Researcher: The surface in question is a patch of loops running alongside a short helix lined with small alanines, with one strand at its edge. It belongs to a BppU N-terminal domain-containing protein from an Acidobacteriota bacterium, and the binder is an antibody Fv, with chains VH and VL. Residues are numbered sequentially along each chain.

The target sequence: MPAGIYNFTCDQGATFERVIEITNYDDSIVDLSGKTGRMQVRKDIESASALIELTTENNRMTFDSNAGSITLLISAADTAALQFSGIYDLEVVSSDGTVDRVLQGIFDLDENVTT

The starting design: VH: QVQLQESGPGLVAPSQSLSITCTVSGFSLTSYVVNWVRQPPGKGLEWLGMINFKGLELYNSALKSRLSISKDNSKSQVFLKMNSLHTDDTARYYCARYGNYGMDYWGQGTTVTVSS VL: DIVLTQSPASLSASVGETVTITCRASGNIYADLAWYQQKQGKSPQLLVYYANNLEDGVPSRFSGSGSGTQYSLKINSLQPDDFGSYYCQHDLDETTFGGGTKLEIK

Computed backbone of the complex, before any changes:
Amino acid sequence: MPAGIYNFTCDQGATFERVIEITNYDDSIVDLSGKTGRMQVRKDIESASALIELTTENNRMTFDSNAGSITLLISAADTAALQFSGIYDLEVVSSDGTVDRVLQGIFDLDENVTT
Amino acid sequence: QVQLQESGPGLVAPSQSLSITCTVSGFSLTSYVVNWVRQPPGKGLEWLGMINFKGLELYNSALKSRLSISKDNSKSQVFLKMNSLHTDDTARYYCARYGNYGMDYWGQGTTVTVSS
Amino acid sequence: DIVLTQSPASLSASVGETVTITCRASGNIYADLAWYQQKQGKSPQLLVYYANNLEDGVPSRFSGSGSGTQYSLKINSLQPDDFGSYYCQHDLDETTFGGGTKLEIK
């Protein structure tokens, strides 16, 4: 399944919450049961470390298997602590170790004085 | 070795302004967020606001109209200003560094008494 | 804004006892909850972050748990050094502390 392209805008200092609905090519709901997720934001492709990581293990990513949706969550404190915009991909990992990259794009930080 | 130290006026009259300086060492203000927290005598902790490495300021919404946070990166100092003081603003004022997931280093705090 | 309600407000216990302190959020905070300890006359110290992760150097007799709106801090086998005040805190949106729990020696 080829990765979808989506660019996020993160208002620095505000809570970042996005719900992503994932479907198969036939529009059926993707089965997320028993799977884990990982999204790494990096300054560039060659960066050795992520600027931030969102996983099903660190409370920044939640799967809703009934809806076929992924919720991404970064606290206001953590968005305030990010230094750079970056690029990302989002991977879903099956229990057998199969890795599907479901999204990729730009993660853009925006400092808003007013919202 | 990470350290934060608050320095303030001690005693301030009502209706005047409070200025507190947080001097930090062992880390750079260009890499970490600094928070301000106060504690009235015998009471709990109250978050006042923060400043991040780019100078973004967030404030406690109930106090925002009276608060100003700024910094000088080259002097390793963060400043808190609070206007229009009331006796209820009597408290110990702390600065604290935000680490990976919480406020991991705190200053010893400085007591400010608002009294005529 | 999401408010935090701690209970009990105060608690008396003896060395060696096990105690549990609770923190209830007025809305879901997605485990974005920290616990701080403040010993008498000292600054607060971070104990637990993201509900159940111990900060480096915190004894394993401390543990955090919870999800959604209900969270707890448990202290097994109380030591003399554990007496003081405990605060929960979230920063999902505006940083907010609970009202505190004072733990006193019986």

Modeller: VH covers most of the helix and the loops beside it, while VL reaches the strand and the helix's near end. Everything here, poses and binding effects alike, is computed rather than measured, and any of it could be mistaken.

Researcher: Step 1 pairs two VH substitutions, Leu56Val in CDR-H2 and Asn100Thr in CDR-H3. Leu56 rests against the target's Gln12, and Asn100 only grazes its Asp78. Is the double variant a poorer binder than the working design?

Modeller: Yes, a far poorer one, by prediction. The model gives no dependable pose, so the new contacts can't be read. The contacts don't explain the drop, and nothing here separates the two substitutions.

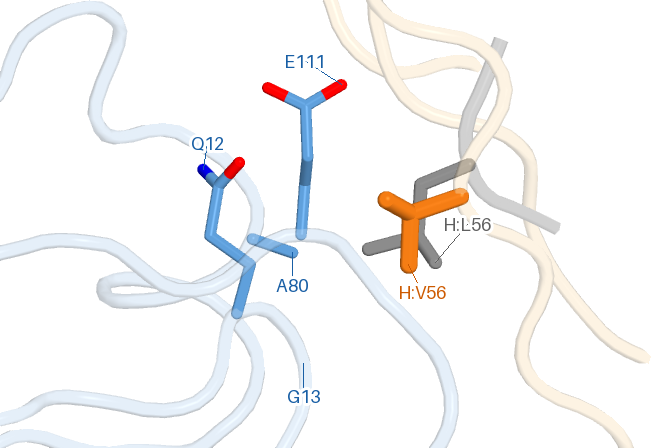
VH Leu56Val beside target residues Gln12, Gly13, Ala80 and Glu111, with the old side chain in gray, the new one in orange and the target in blue. These views use one predicted model apiece and draw its polar contacts as dashes; only those that persist from model to model count as bonds in the text.

Researcher: Step 2 tries VH Leu56Met with VL Tyr50Phe. Leu56 still sits on Gln12, and Tyr50, in CDR-L2, hydrogen-bonds to Asp78. Is the binder improved?

Modeller: It appears not; predicted binding stays about the same. Met56 reaches Gln12, Gly13, Ala80 and Val113, while Phe50 has no hydroxyl and loses the bond to Asp78. VH Lys54 also drops its bond to the backbone of Gln83. Perhaps the wider contact of the longer methionine offsets the lost polar ones.

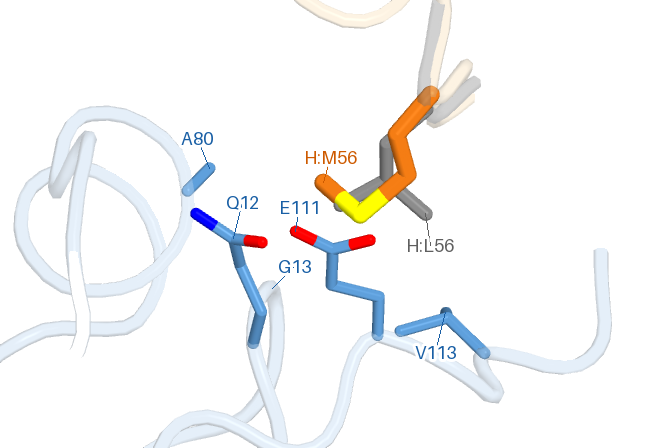
VH Leu56Met beside target residues Gln12, Gly13, Ala80, Glu111 and Val113.

Researcher: Step 3 combines VH Phe53Leu, in CDR-H2, with VL Tyr30Asp, in CDR-L1. Phe53 lies against Ala81, Leu82 and Gln83; Tyr30 covers Leu73. What is your best estimate: does this strengthen, weaken or preserve binding?

Modeller: It weakens binding greatly, by this estimate. Again there is no trustworthy pose. Both substitutions give up an aromatic ring, which may matter, but the pair can't be split.

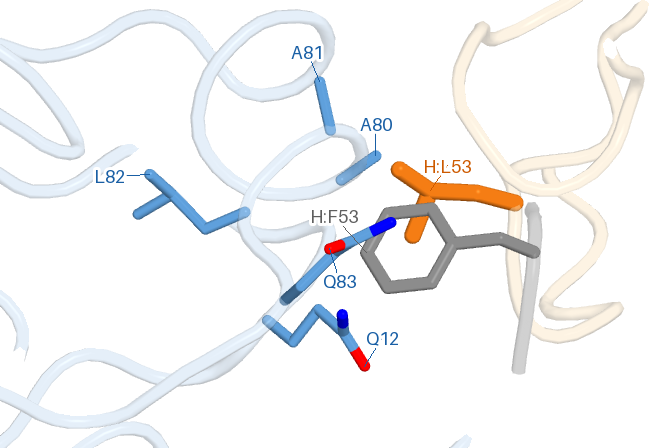
VH Phe53Leu beside target residues Gln12, Ala80, Ala81, Leu82 and Gln83.

Researcher: Step 4 returns to the same VH position alone: Phe53His, with Phe53 still against Ala81, Leu82 and Gln83. Does the variant gain or lose affinity for the target?

Modeller: It gains affinity, and by a large margin, in the prediction. His53 keeps its contact with Ala81 and Gln83 and adds hydrogen bonds to the Gln83 side chain and the backbone of Leu82. The likely reason is that histidine is a ring that is also polar. His53 joins the working design.

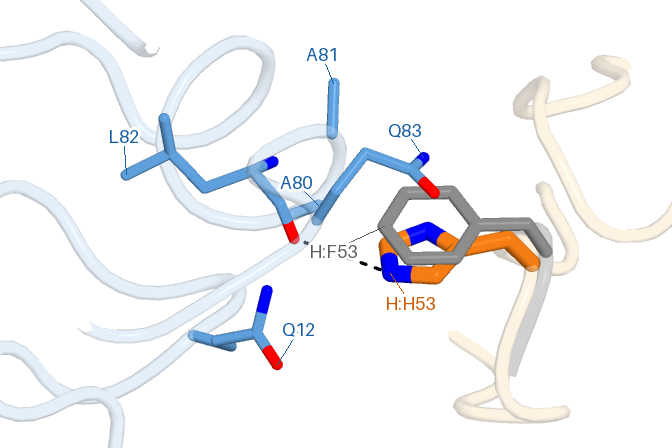
VH Phe53His beside target residues Gln12, Ala80, Ala81, Leu82 and Gln83.

Researcher: Step 5 makes two substitutions in CDR-H2, VH Met50Glu and Asn52Ser. Met50 makes only slight contact with Ala80, whereas Asn52 hydrogen-bonds to that residue's backbone. Is this a poorer binder than the working design?

Modeller: Yes, much poorer, as modelled. No reliable pose comes back. Glu50 would put a charge near a small nonpolar alanine, which may be unfavorable, but Ser52 could equally be responsible.

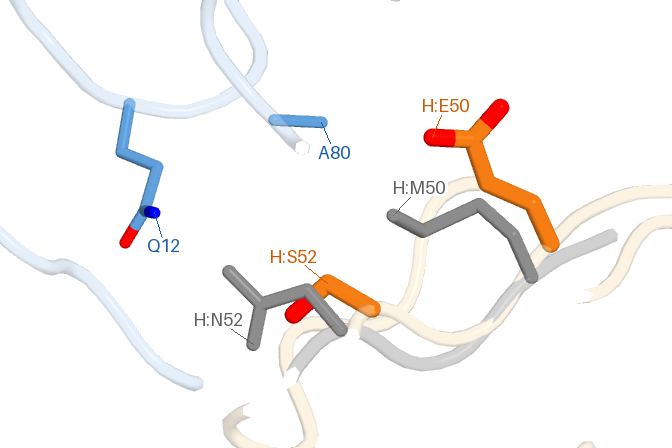
VH Met50Glu and Asn52Ser beside target residues Gln12 and Ala80.

Researcher: Step 6 moves to CDR-L3, with VL Asp91Glu and Leu92Met. Asp91 pairs backbone to backbone with Ala76 and touches Ala77. Leu92 also pairs with Ala76 through its backbone, bonds to Thr15 the same way, and lays its side chain on Thr15 and Leu73. Do these substitutions improve the binder?

Modeller: It appears not; binding is predicted to worsen severely. The pose is too uncertain to show what replaces those contacts. Both substitutions are mild in character, so the size of the loss is unexplained.

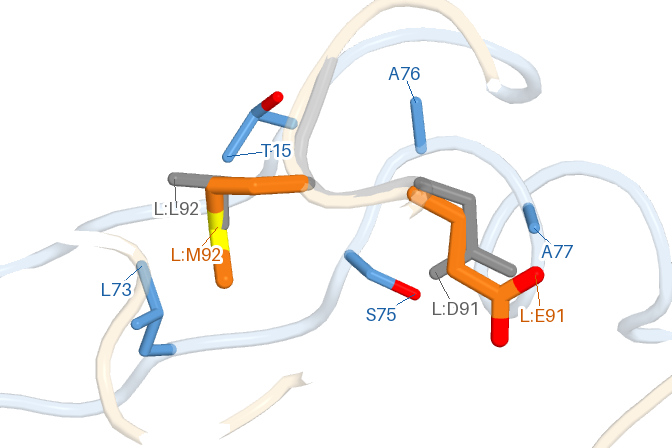
VL Asp91Glu and Leu92Met beside target residues Thr15, Leu73, Ser75, Ala76 and Ala77.

Researcher: Step 7 joins VH Leu58Gln, in CDR-H2, to VL Leu92Val. Leu58 sits on Gly13, and Leu92 has the contacts just described. Would you estimate stronger, weaker or preserved binding?

Modeller: Weaker, by this estimate, though not drastically. Gln58 stays on Gly13 and gains a hydrogen bond to its backbone, and VL Tyr30 picks up one to Glu17. Val92 keeps its backbone bonds, but its side chain no longer covers Thr15 or Leu73. That lost nonpolar contact, from a smaller side chain, may outweigh the gains.

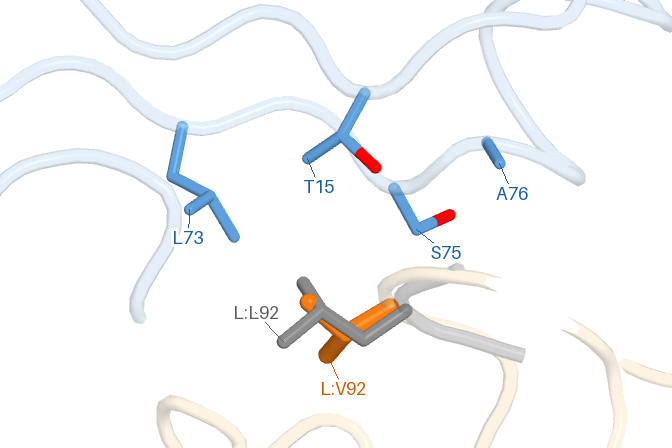
VL Leu92Val beside target residues Thr15, Leu73, Ser75 and Ala76.

Researcher: Step 8 takes VH Tyr98Arg, in CDR-H3, with VL Asp32Asn, in CDR-L1. Tyr98 touches Ala77 and Ala81 and hydrogen-bonds to Asp78; Asp32 merely brushes Ser75. Does affinity rise or fall?

Modeller: It rises, in the prediction, by a clear step. Arg98 forms a salt bridge with Asp78 and stays on Ala77, though it leaves Ala81. Asn32 lies lightly near Ser75 and Asp78. Placing a positive charge against Asp78 probably helps, but removing the negative charge of Asp32 may contribute too. Both substitutions enter the working design.

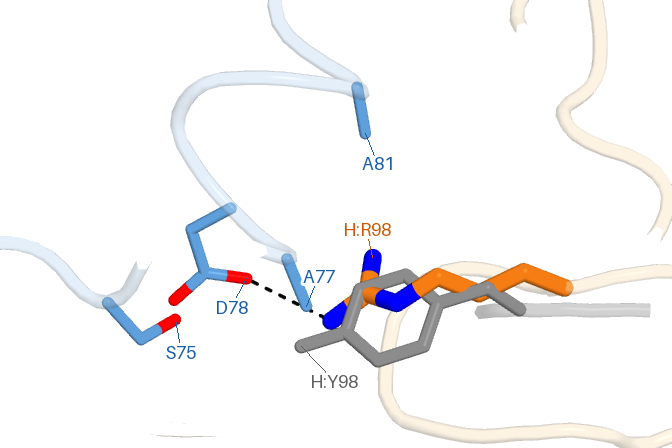
VH Tyr98Arg beside target residues Ser75, Ala77, Asp78 and Ala81.

Researcher: Step 9 tests VH His53Leu with VL Tyr30Lys. His53 has its contacts with Ala81 and Gln83 and its bonds to Gln83 and the backbone of Leu82; Tyr30 rests on Leu73. Is the result a poorer binder than the working design?

Modeller: Yes, a poorer binder is expected. Leu53 still touches Ala81 and Gln83 but, being nonpolar, loses both hydrogen bonds. Lys30 gains a salt bridge with Glu17 and a backbone bond to Asn59 while staying on Leu73. Those gains apparently don't make up for the losses, which also include a backbone bond from VH Ser31 to Gln83.

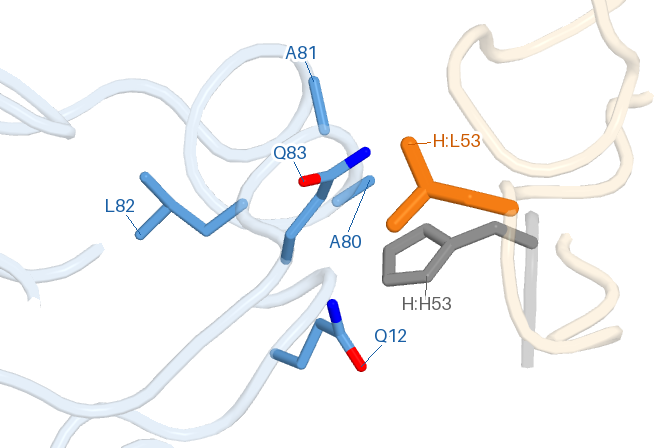
VH His53Leu beside target residues Gln12, Ala80, Ala81, Leu82 and Gln83.

Researcher: Step 10 pairs VH Lys54Pro with VL Leu92Met. In the working design Lys54 forms a salt bridge with Glu111, and Leu92 covers Leu73 and Ser75 while its backbone bonds to Thr15 and Ala76. Is the binder improved?

Modeller: It appears not; the model expects much worse binding. Pro54 still touches Glu111 but has no polar side-chain group to offer, so the salt bridge goes. Met92 retains every contact listed for Leu92. The lost salt bridge may be part of the answer, though the contacts hardly account for so large a fall.

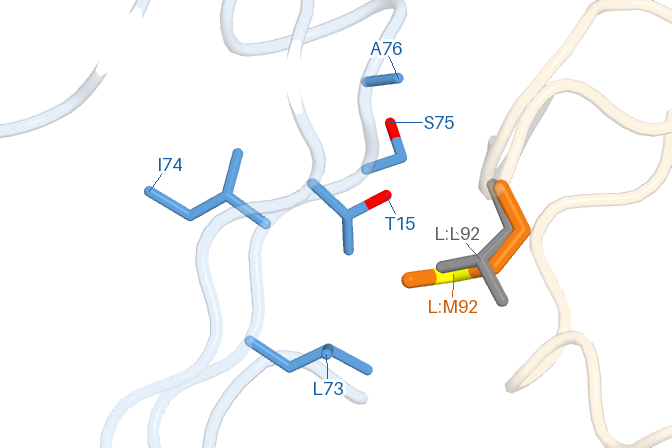
VL Leu92Met beside target residues Thr15, Leu73, Ile74, Ser75 and Ala76.

Researcher: Step 11 is VH His53Phe with VL Asp91His. His53 holds Gln83 and the backbone of Leu82, and Asp91 now pairs by backbone with Ala77 and touches it. Does this strengthen, weaken or preserve binding, at your best estimate?

Modeller: It weakens binding heavily, by this estimate, and no pose can be trusted. Phenylalanine can't make histidine's side-chain hydrogen bonds, so some loss from position 53 is plausible. What Asp91His adds to it can't be told.

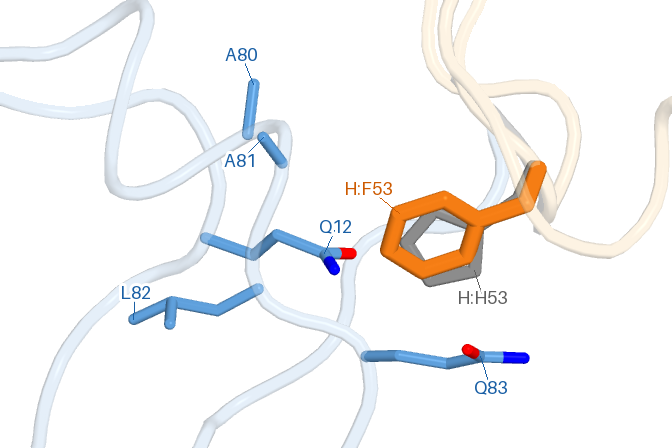
VH His53Phe beside target residues Gln12, Ala80, Ala81, Leu82 and Gln83.

Researcher: Step 12 is a single substitution, VH Asn52Thr. Asn52 hydrogen-bonds to the backbone of Ala80. Does the variant gain or lose affinity?

Modeller: It loses a great deal of affinity, according to the model. Thr52 touches Ala80 but no longer bonds to it, and a new bond from Lys54 to the backbone of Gln83 doesn't rescue the design. Threonine lacks asparagine's amide, which probably explains the lost bond.

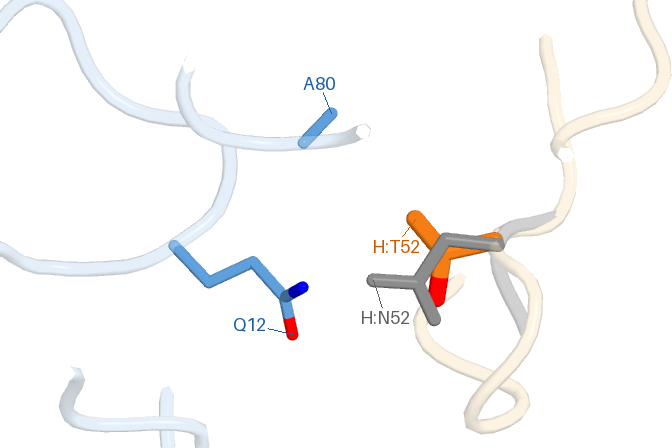
VH Asn52Thr beside target residues Gln12 and Ala80.

Researcher: Step 13 changes two CDR-H2 neighbors, VH Lys54Asn and Leu56Val. Lys54 has its salt bridge with Glu111, and Leu56 rests on Gln12. Is this variant a poorer binder than the working design?

Modeller: No, it is predicted to be a better one, by a clear margin. Asn54 trades the salt bridge for a hydrogen bond to Gln12 and still touches Glu111, where Val56 now rests as well. A polar partner for Gln12 may suit this spot, but the pair can't be divided. Both substitutions are carried forward.

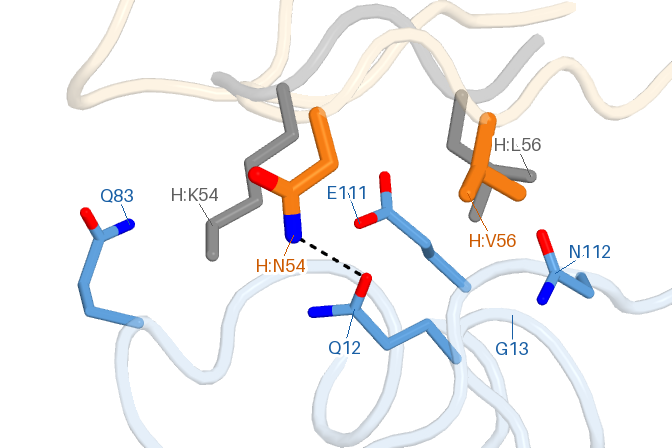
VH Lys54Asn and Leu56Val beside target residues Gln12, Gly13, Gln83, Glu111 and Asn112.

Researcher: Step 14 tries VH Val33Ile, in CDR-H1, with VL Asp93Glu, in CDR-L3. Val33 sits on Ala81, and Asp93 only skims Thr15 and Ala76. Does the binder improve?

Modeller: It appears not; the prediction shows essentially no change. Ile33 touches Ala80 as well as Ala81, and Glu93 skims the same two residues as before. The extra contact from a slightly larger side chain seems to be worth little.

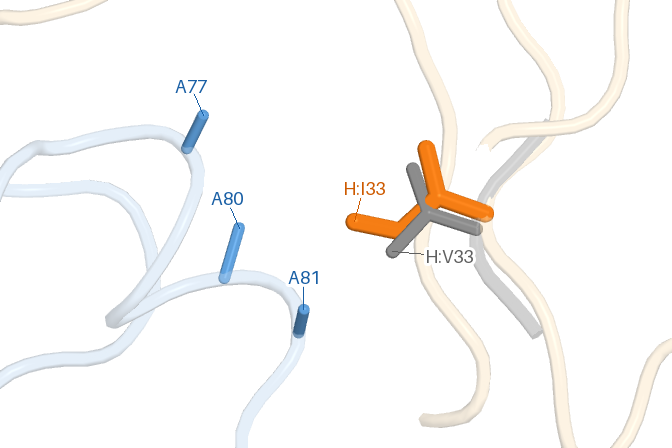
VH Val33Ile beside target residues Ala77, Ala80 and Ala81.

Researcher: Step 15 is VH Val33Leu alone, with Val33 still on Ala81. Stronger, weaker or preserved?

Modeller: Preserved, by this estimate. Leu33 also reaches both Ala80 and Ala81, again without a predicted benefit. The alanines seem to accept any of these nonpolar side chains about equally.

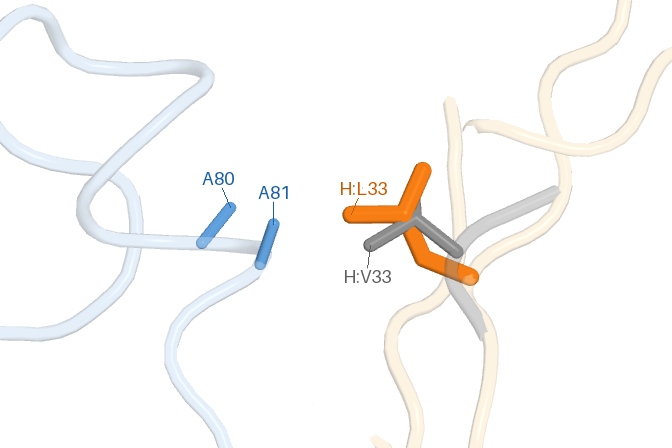
VH Val33Leu beside target residues Ala80 and Ala81.

Researcher: Which design stands at the end?

Modeller: The one from step 13, predicted to bind far better than the start. It carries VH Phe53His, Lys54Asn, Leu56Val and Tyr98Arg, and VL Asp32Asn.

The final design: VH: QVQLQESGPGLVAPSQSLSITCTVSGFSLTSYVVNWVRQPPGKGLEWLGMINHNGVELYNSALKSRLSISKDNSKSQVFLKMNSLHTDDTARYYCARRGNYGMDYWGQGTTVTVSS VL: DIVLTQSPASLSASVGETVTITCRASGNIYANLAWYQQKQGKSPQLLVYYANNLEDGVPSRFSGSGSGTQYSLKINSLQPDDFGSYYCQHDLDETTFGGGTKLEIK

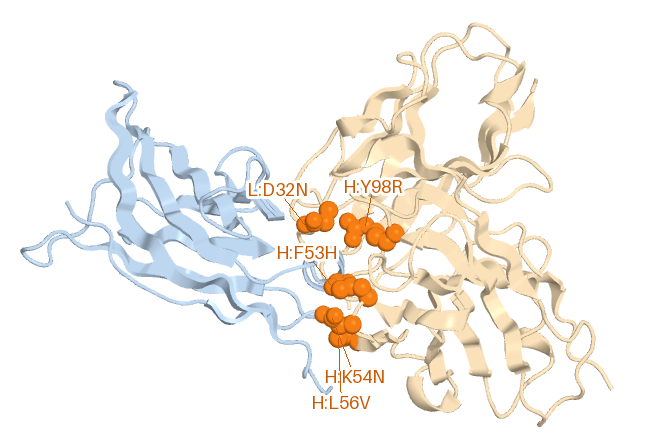
The whole final complex, with the target in pale blue, the binder in pale orange and the side chains that differ from the start as orange spheres.

Researcher: So what does this target want from a binder?

Modeller: The predictions favor polar side chains in CDR-H2 that can hydrogen-bond along the target's loops. At VH 53, histidine is the clearest case, since it wins alone; leucine and phenylalanine each fall behind it, though with a partner substitution. At VH 52, keep asparagine for the backbone of Ala80: threonine fails alone, and serine fails in a pair.

Opposite Asp78, they favor a positive charge at VH 98, with the caveat that VL Asp32Asn arrived with it. Asn54 and Val56 are favored together; Val56 also appeared in a losing pair, so it is no guarantee by itself. Proline at 54 is best avoided, though it was tested only alongside another substitution.

Near the alanines, VH 33 needs only a modest nonpolar side chain. In VL, the safer course is to leave Asp91 and Leu92 alone: every substitution there lost, but always in company, so the blame stays uncertain. The same caution covers VL Tyr30, which sits on Leu73.